The site on this PEP-CTERM/exosortase system-associated acyltransferase from Nitrosococcus posed a problem of mixed chemistry. A helix presented the positive charges of Arg211, Arg214 and Arg215 beside the nonpolar Pro207 and Phe210. Nearby strands offered backbone hydrogen bonds at Ala226, hydrocarbon surface at Ile232 and Leu234, and a negative charge at Glu228. A binder had to accommodate all of these in a single pose.

Target sequence: MSLLNYCPSANQSKFDDVSESLRVHELFQKYFEVLEADTTKLIEQAFNLRYQVYCLENPFENASCFPNKMEMDHYDQYSIHALIRHRDTGEAVGTVRLVRPNSSGHRHGFPMEPCCSTLLTNIPREMQISSHHSPAEISRFAISKNIRQRVMKMASATKAGHSEEEKSNNSRLDRLLYSHLTLELVAAAMHLSDKHGITHWYSLASPALFRILRRFAIRLTPIGSAIEHRGIRLPCIDNLETLLRRVYKNQPDAWNILTNHGTIWPESKRNYIEESTKVTRKFTIVPQSQIATA

Starting design, an 87-residue minibinder: MKKIKLDNGDIAELTYLEDDEIFQIKVKGQTFYLLLDDDDFLIVPSAKDPGMPNQDPEEFIRAYFTYDDIKRLAKEARKLLKEILKQ

Predicted starting complex, target first:
């Protein structure tokens, strides 16, 4: 599968975009909170945010099917949910769903199984999951454009009469916020995965999401074929430990965000601190040249 | 849409799907998708086509393209994307 898609030069092109991720993360934590939606009220916020995104902003779902303004389906009863909320307004800006295995399906009962049946029957051997592993499907990965834009306006000191430079700067800040919220939602899914013993992710990634994540060295692993399901999607299966090792090597700041500085996924922590210290400090007069350029 | 001749003489039709932000490649009635990143690319077959085997997608891709074909398609796709984004 993957041999035809490998390109070794990716590190330099992403340096400027992600080199400040930890600074942005510190600012994010000041204005936003990340929660497991484990109460009725919090779950209803997640469903209302899904309605905003999937029925109103990007109408993949028919709004008339949800008169209570909560987009939900039967997989939600087997799921855990995360929210990102703006602290001052209490508004949910982002949500993600982890669907756990259940008895409703032939395999795991995952939302992607009906549209990926042939692909899932023919998973390459190196991607196959053993019975000891605990998979989940990542779905309903949603960030509201309208709520994000409102939050940006409230944070801005600029008022009516904005110049062209201020409008261009605001557009750039919005793209930066969206990209960082994407990283924070993946971090939320990673934290829930650690909490609930999840070791692997199944996903249907849009091409846009696939590209954004690769810029943080979060390289989802396509099974092989693309499908048409609310646009073109890339079915992926990922071992979280392997995924985190790649992030550690290529984008340490993103790894720190995903793992809360290694406090979750402790096996991955050894590559962050001990390997770097032992290799570079003991035997090198020249600085940690390969690490220092990242 | 752009037509590109492959090493074996077949003609590949390269089209940008703006809504999905991905390239479509059609050759001999088969559909493939080409996703570009900065210096990277991914090519995958469509699971929708009736000719898509239940087998290894990489072997299916290699039945239609040499590695040089795929590099050339990615290069032409980057060029075409730059032209599209200028507009």
């Amino acid at each position: 599968m993957s041999l035809l898609n490998y390109c070794p030069s990716a590190n330099q092109s992403k340096f400027d975009d992600v080199s400040e991720s930890l600074r942005v993360h510190e600012l994010f934590q000041k204005y936003f909170e990340v929660l497991e939606a484990d109460t009725t009220k919090l779950i209803e916020q997640a469903f209302n945010l899904r309605y905003q995104v999937y029925c109103l902003e990007n109408p993949f779902e028919n709004a008339s099917c949800f008169p209570n303004k909560m987009e939900m389906d039967h997989y939600d009863q087997y799921s855990i949910h995360a929210l990102i909320r703006h602290r001052d307004t209490g508004e949910a800006v982002g949500t993600v769903r982890l669907v756990r295995p259940n008895s409703s399906g032939h395999r795991h009962g995952f939302p992607m199984e009906p549209c990926c049946s042939t692909l899932l029957t023919n998973i390459p051997r190196e991607m196959q999951i053993s019975s000891h592993h605990s998979p989940a499907e990542i779905s309903r990965f949603a960030i509201s454009k309208n709520i994000r834009q409102r939050v940006m306006k409230m944070a801005s000191a600029t008022k009516a009469g904005h110049s062209e430079e201020e409008k261009s700067n605001n557009s750039r800040l919005d793209r930066l916020l969206y990209s960082h919220l994407t990283l924070e939602l993946v971090a939320a899914a990673m934290h829930l995965s650690d909490k609930h013993g999840i070791t692997h992710w199944y996903s249907l990634a849009s091409p846009a999401l696939f590209r954004i994540l690769r810029r943080f060295a979060i390289r989802l692993t396509p099974i092989g074929s693309a499908i048409e399901h609310r646009g073109i999607r890339l079915p992926c299966i990922d071992n979280l430990e392997t995924l985190l090792r790649r992030v550690y090597k290529n984008q340490p700041d993103a790894w720190n965000i995903l793992t809360n500085h290694g406090t979750i996924w402790p096996e991955s922590k050894r590559n962050y601190i001990e390997e770097s210290t032992k290799v570079t400090r003991k035997f090198t007069i020249v600085p940690q040249s390969q690490i220092a350029t990242a | 849409m752009k037509k590109i001749k492959l090493d074996n003489g077949d003609i590949a039709e390269l089209t940008y799907l703006e809504d999905d932000e991905i390239f479509q490649i059609k050759v001999k009635g088969q559909t493939f998708y080409l996703l570009l990143d900065d210096d990277d690319f991914l090519i995958v077959p469509s699971a929708k086509d009736p000719g898509m085997p239940n087998q290894d997608p990489e072997e299916f891709i290699r039945a239609y393209f040499t590695y040089d074909d795929i590099k050339r398609l990615a290069k032409e796709a980057r060029k075409l994307l730059k032209e599209i984004l200028k507009q």

Every structure and binding effect described here was computed, and none was measured. Each mutant was compared with the template, the best design up to that point, which at first was the starting design. Edits always refer to the binder.

## Mutant 1: Y33A and D37E

Y33A with D37E was strongly disfavored by the calculation. The binder's Tyr33, on strand 4, had packed against target Ala226 and Ile232 and hydrogen-bonded to Glu228, while Asp37 had formed salt bridges with target Lys14 and Arg214. The mutant could not be placed reliably. Losing the ring and hydroxyl seemed more drastic than lengthening an acid, but the effects were not separated.

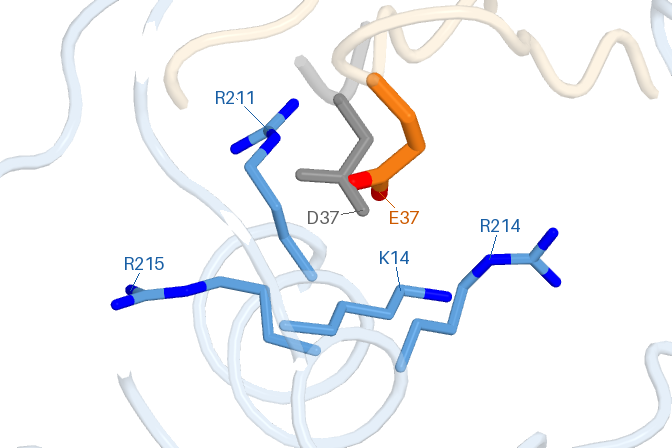
D37E with target Lys14, Arg211, Arg214 and Arg215; in the close-ups, the old side chain is gray, the new one orange and the target's residues blue. In every panel, a dashed line is a polar contact in that particular model; some don't hold up in repeat predictions, and the text doesn't count them.

## Mutant 2: L42V and P45L

With L42V and P45L, both on strand 5, the modelled interaction became much weaker. The binder's Leu42 had rested on target Phe210, and Pro45 had lain against Ser225 while pairing its backbone with Ala226. In the shifted pose, Val42 only grazed target Thr284, and Leu45 scarcely reached Ala226. A shorter side chain and the loss of proline's rigidity may each have unsettled the strand.

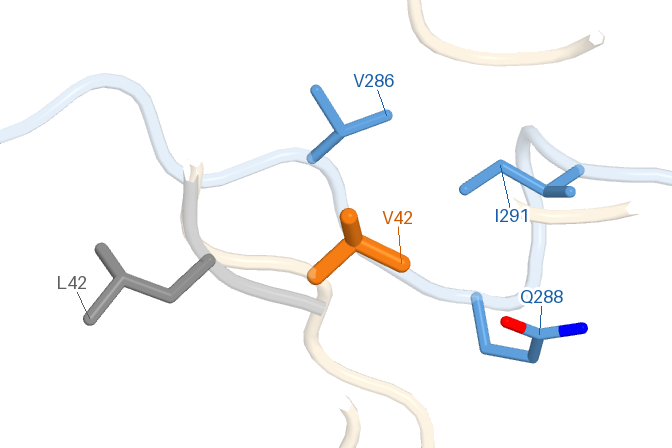
L42V with target Val286, Gln288 and Ile291, the old binder superimposed on the new pose.

## Mutant 3: L42M and K48Q

The pair L42M and K48Q ranked about level with the template. Although the pose moved, the flexible Met42 kept the contact with target Phe210 and added Pro222. In a binder loop, Gln48 traded lysine's salt bridge with target Glu228 for a hydrogen bond to that residue's backbone, and also touched Ile227. The charge pair therefore appeared replaceable.

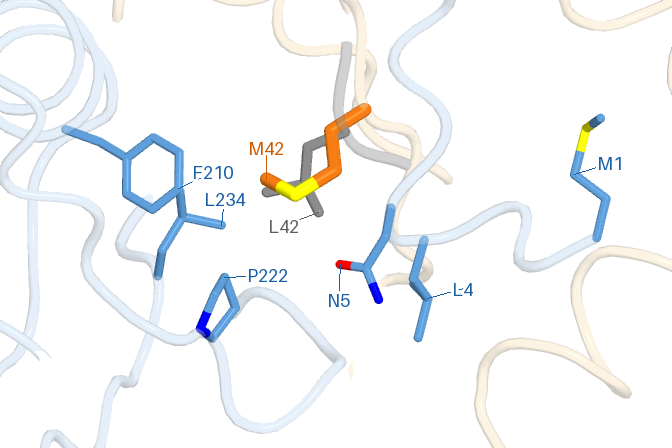
L42M with target residues including Phe210, Pro222 and Leu234.

## Mutant 4: L35I and S46G

L35I and S46G together ranked worse. On strand 4, Leu35 had fitted against target Pro207, Phe210 and Arg211. Isoleucine, which branches nearer the backbone, gave up Pro207 for Leu234 as the binder shifted. Loop position 46 hardly met the target with either residue, though glycine may have loosened the chain.

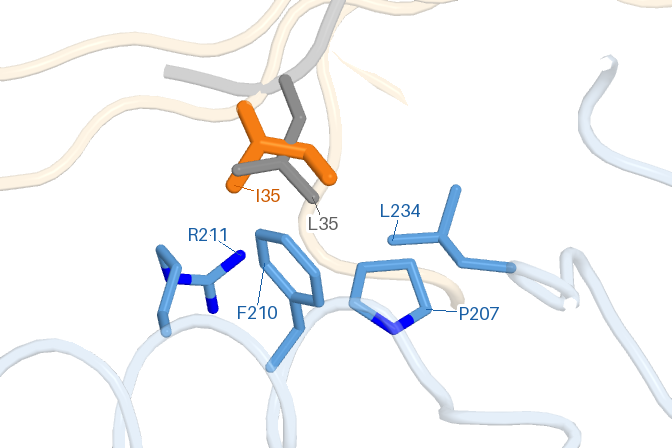
L35I with target Pro207, Phe210, Arg211 and Leu234.

## Mutant 5: D20M and I61L

The calculation heavily disfavored D20M with I61L. The binder's loop residue Asp20 had nestled against target Gly231 and Ile232, hydrogen-bonding to the backbone of the latter. Met20 kept only the packing on Ile232, and the pose changed. Position 61, in helix 1, made no lasting target contact before or after, so the lost polar anchor was the likelier cause.

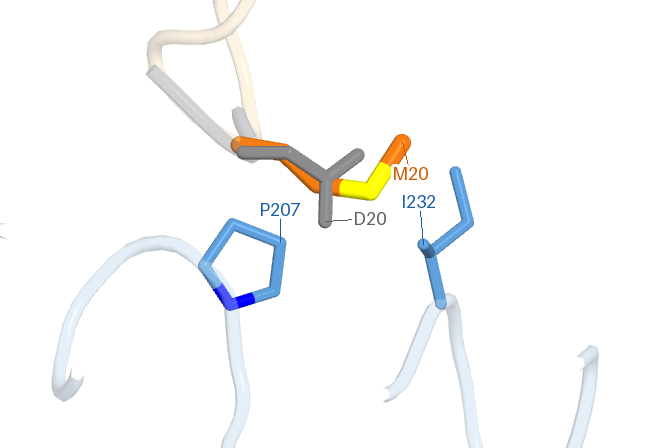
D20M with target Pro207 and Ile232, the old binder overlaid on the new pose.

## Mutant 6: D20S and Y67R

Combining D20S with Y67R weakened the modelled interaction. Ser20 was polar but perhaps too short to stand in for aspartate: it merely brushed target Pro207 and Ile232 and lacked the hydrogen bond. Position 67, in helix 2, had no persistent target contact as tyrosine or arginine.

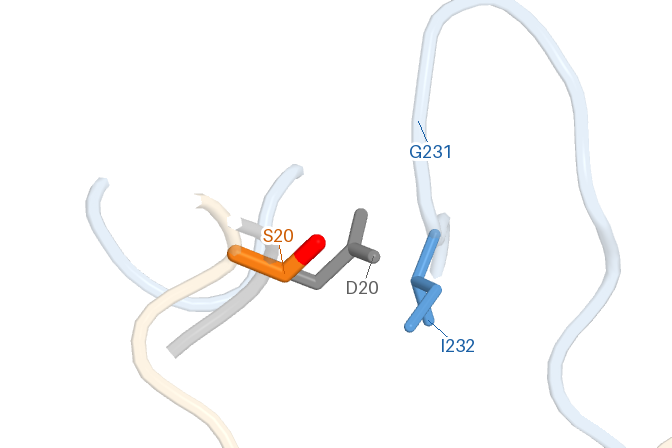
D20S with target Gly231 and Ile232.

## Mutant 7: E21Q and N54Q

E21Q with N54Q left the ranking essentially unchanged. On strand 3, Gln21 replaced glutamate's salt bridge to target Arg211 with a neutral hydrogen bond. The loop residue Gln54 packed against target Thr118 and bonded through its backbone to Asn122, which asparagine had only skimmed. The pose shifted and brought helix 1 against target Ile285, but the added contacts gave no net predicted gain.

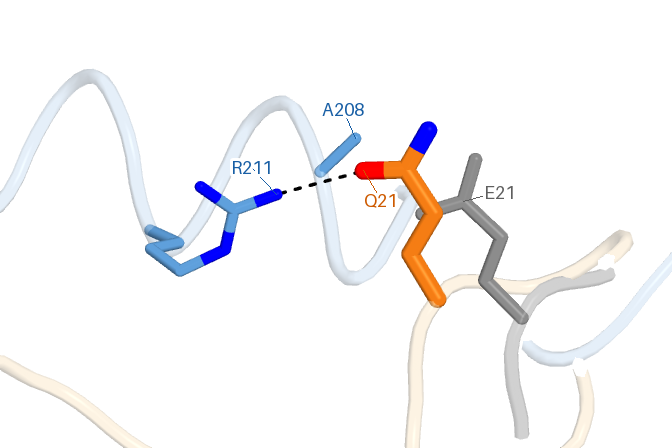
E21Q with target Ala208 and Arg211.

## Mutant 8: E21G and D40E

The mutant carrying E21G and D40E was neither favored nor disfavored. Gly21 lost the salt bridge to target Arg211 but retained the backbone hydrogen bond. On strand 5, Asp40 had paired with target Arg214, and the longer Glu40 reached Arg219 as well. A loss and a gain may have cancelled, or both may have been small.

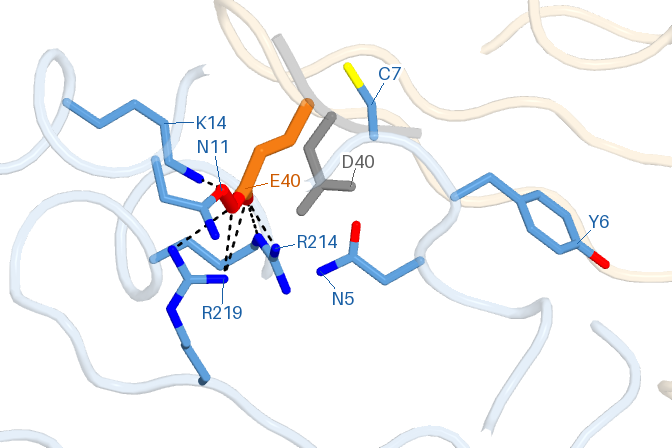
D40E with target residues including Lys14, Arg214 and Arg219.

## Mutant 9: D20L and P45L

D20L with P45L ranked far worse. No trustworthy pose emerged to compare with the template, where Asp20 bonded to the backbone of target Ile232 and Pro45 to that of Ala226. Leucine's side chain could not supply aspartate's hydrogen bond, nor could it restrain the backbone as proline did. Both positions had been altered in earlier disfavored mutants, and either might have been responsible.

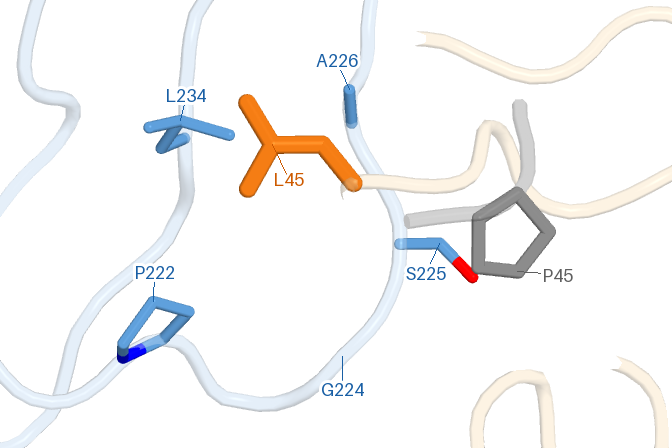
P45L with target Pro222, Gly224, Ser225, Ala226 and Leu234, the mutant superimposed on the template's pose.

## Mutant 10: Q30K and D40E

Q30K with D40E was favored by the calculation, and this mutant became the template. Glu40 again bridged target Arg214 and Arg219, and also packed against Cys7. Position 30, on strand 4, made no stable target contact in either form. The acid's longer reach offered a plausible explanation, now with Glu21 intact, but an indirect contribution from Lys30 could not be excluded.

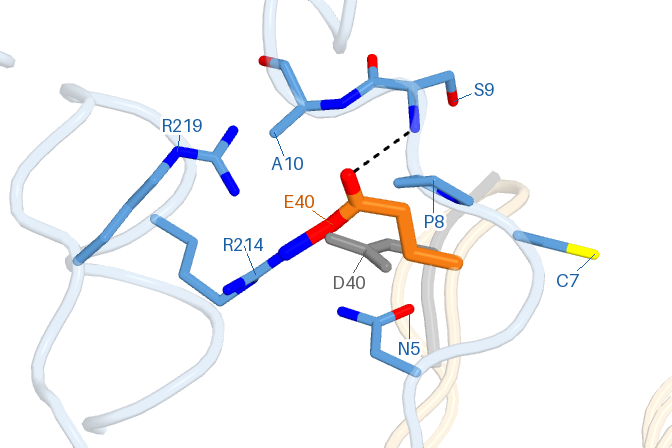
D40E with target residues including Cys7, Arg214 and Arg219.

## Mutant 11: A47T and E58Y

Introducing A47T and E58Y made the modelled interaction much weaker. The loop residue Thr47 preserved alanine's backbone pairing with target Ala226, added a side-chain hydrogen bond there, and packed against Ser225 and Ile227. In helix 1, Tyr58 met target Ser2, whereas this template's Glu58 had no steady partner. The pose moved, but these gained contacts did not explain the decline.

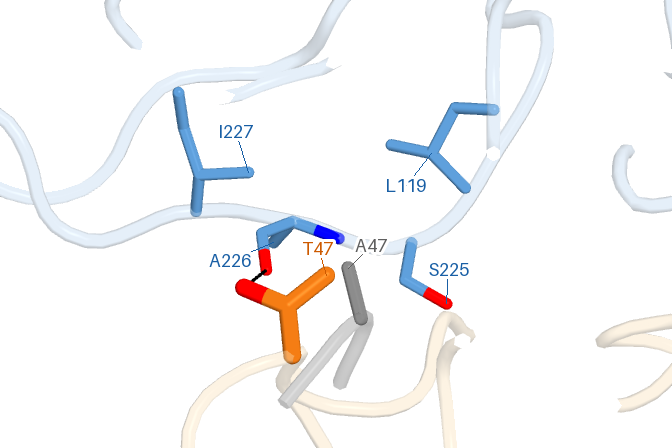
A47T with target Leu119, Ser225, Ala226 and Ile227.

## Mutant 12: I22Y and D39G

I22Y and D39G ranked far below the template. On strand 3, Tyr22 touched target Pro207 and Ile232 as isoleucine had, but the binder shifted and its Asp20 lost hold of Gly231 and Ile232. The bulkier ring may have pried that loop away. Loop position 39 remained marginal to the interface, although glycine could have changed its conformation.

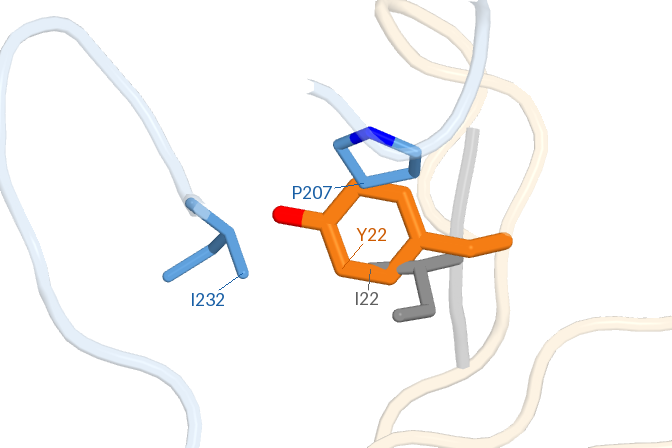
I22Y with target Pro207 and Ile232.

## Mutant 13: V44F and A63K

With V44F and A63K, the modelled interaction grew stronger, and both edits entered the template. On strand 5, Val44 had lain against target Gly224 and Ala226; Phe44 instead extended to Pro222 and Leu234. The pose adjusted, and the binder's Leu35 left target Arg211. Position 63, in helix 1, had no lasting target contact, so aromatic packing on nonpolar surface was the probable, though unisolated, source of the gain.

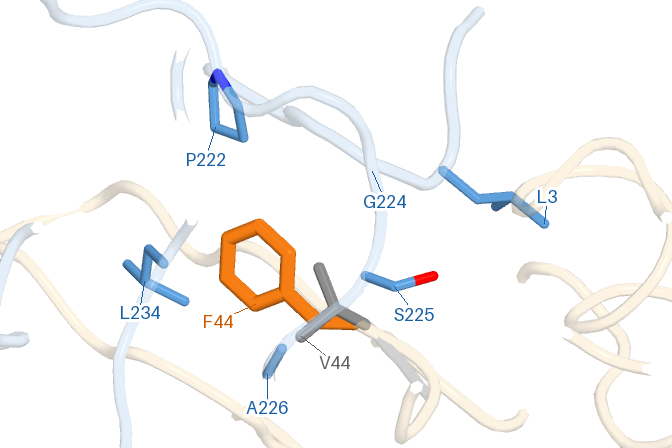
V44F with target residues including Pro222, Gly224, Ala226 and Leu234.

## Mutant 14: E59K and Y67L

E59K with Y67L made no appreciable difference to the ranking. The charge reversal in helix 1 fell at a position without a steady target partner, and Leu67 in helix 2 came only into glancing contact with target Leu4. Both positions seemed peripheral to recognition.

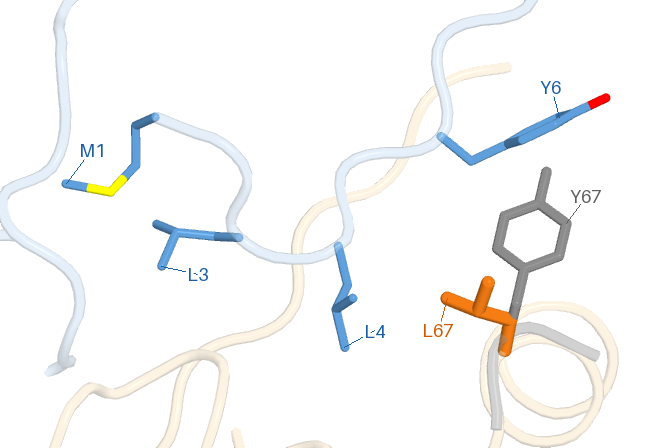
Y67L with target Met1, Leu3, Leu4 and Tyr6.

## Mutant 15: L36G and E40R

L36G with E40R was sharply disfavored. Arg40 placed a positive charge beside target Arg214, where glutamate had formed salt bridges with Arg214 and Arg219. On strand 4, Gly36 lost the backbone hydrogen bond that Leu36 had made to target Arg211, and the pose shifted. Charge repulsion and a more flexible strand probably both contributed.

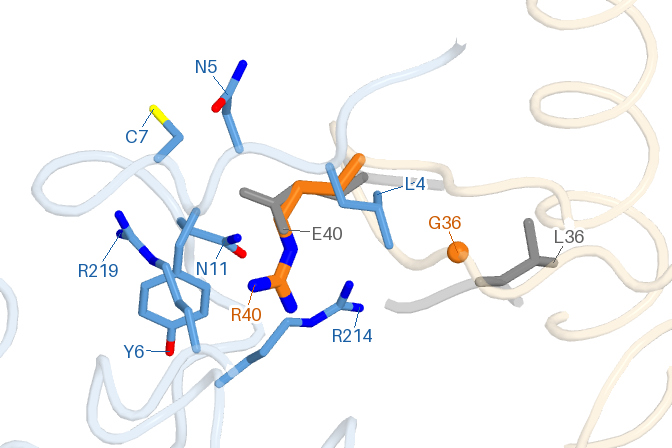
E40R and L36G with target residues including Cys7, Arg214 and Arg219.

## The resulting design

The best design was mutant 13, which carried Q30K, D40E, V44F and A63K. It ranked better than the starting design, and its interface was predicted with confidence.

Final sequence: MKKIKLDNGDIAELTYLEDDEIFQIKVKGKTFYLLLDDDEFLIFPSAKDPGMPNQDPEEFIRKYFTYDDIKRLAKEARKLLKEILKQ

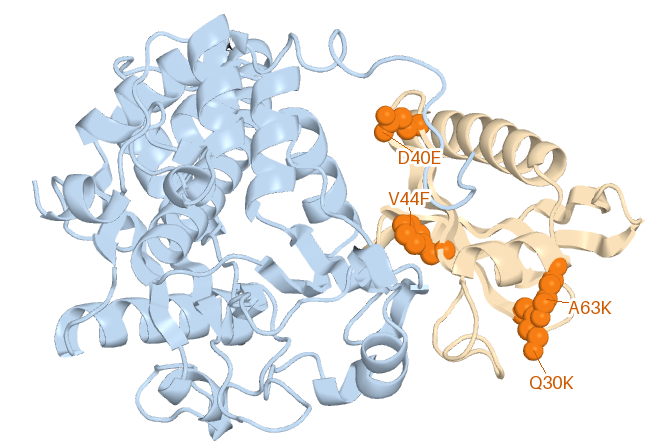
The final complex, with the target in pale blue, the binder in pale orange and the side chains that differ from the start as orange spheres.

Because the edits came in pairs, preferences at single positions remained inferences. The predictions favored acids at binder positions 37 and 40 facing target Arg214, with glutamate at 40 long enough to reach Arg219. They also favored nonpolar side chains of suitable shape: Ile22 against target Pro207 and Ile232, Leu35 against Pro207 and Phe210, leucine or methionine at 42 against Phe210, and Phe44 against Pro222 and Leu234. The binder's Asp20 and Tyr33 combined packing with hydrogen bonds to target Ile232 and Glu228, respectively, while Pro45 and Ala47 paired with the backbone of Ala226. The charges at binder positions 21 and 48 appeared negotiable.

The changes to avoid, as the calculation saw them, were a positive charge at 40, replacement of Asp20 or Pro45, extra bulk at 22, and removal of the side chain's bulk at 33 or 36.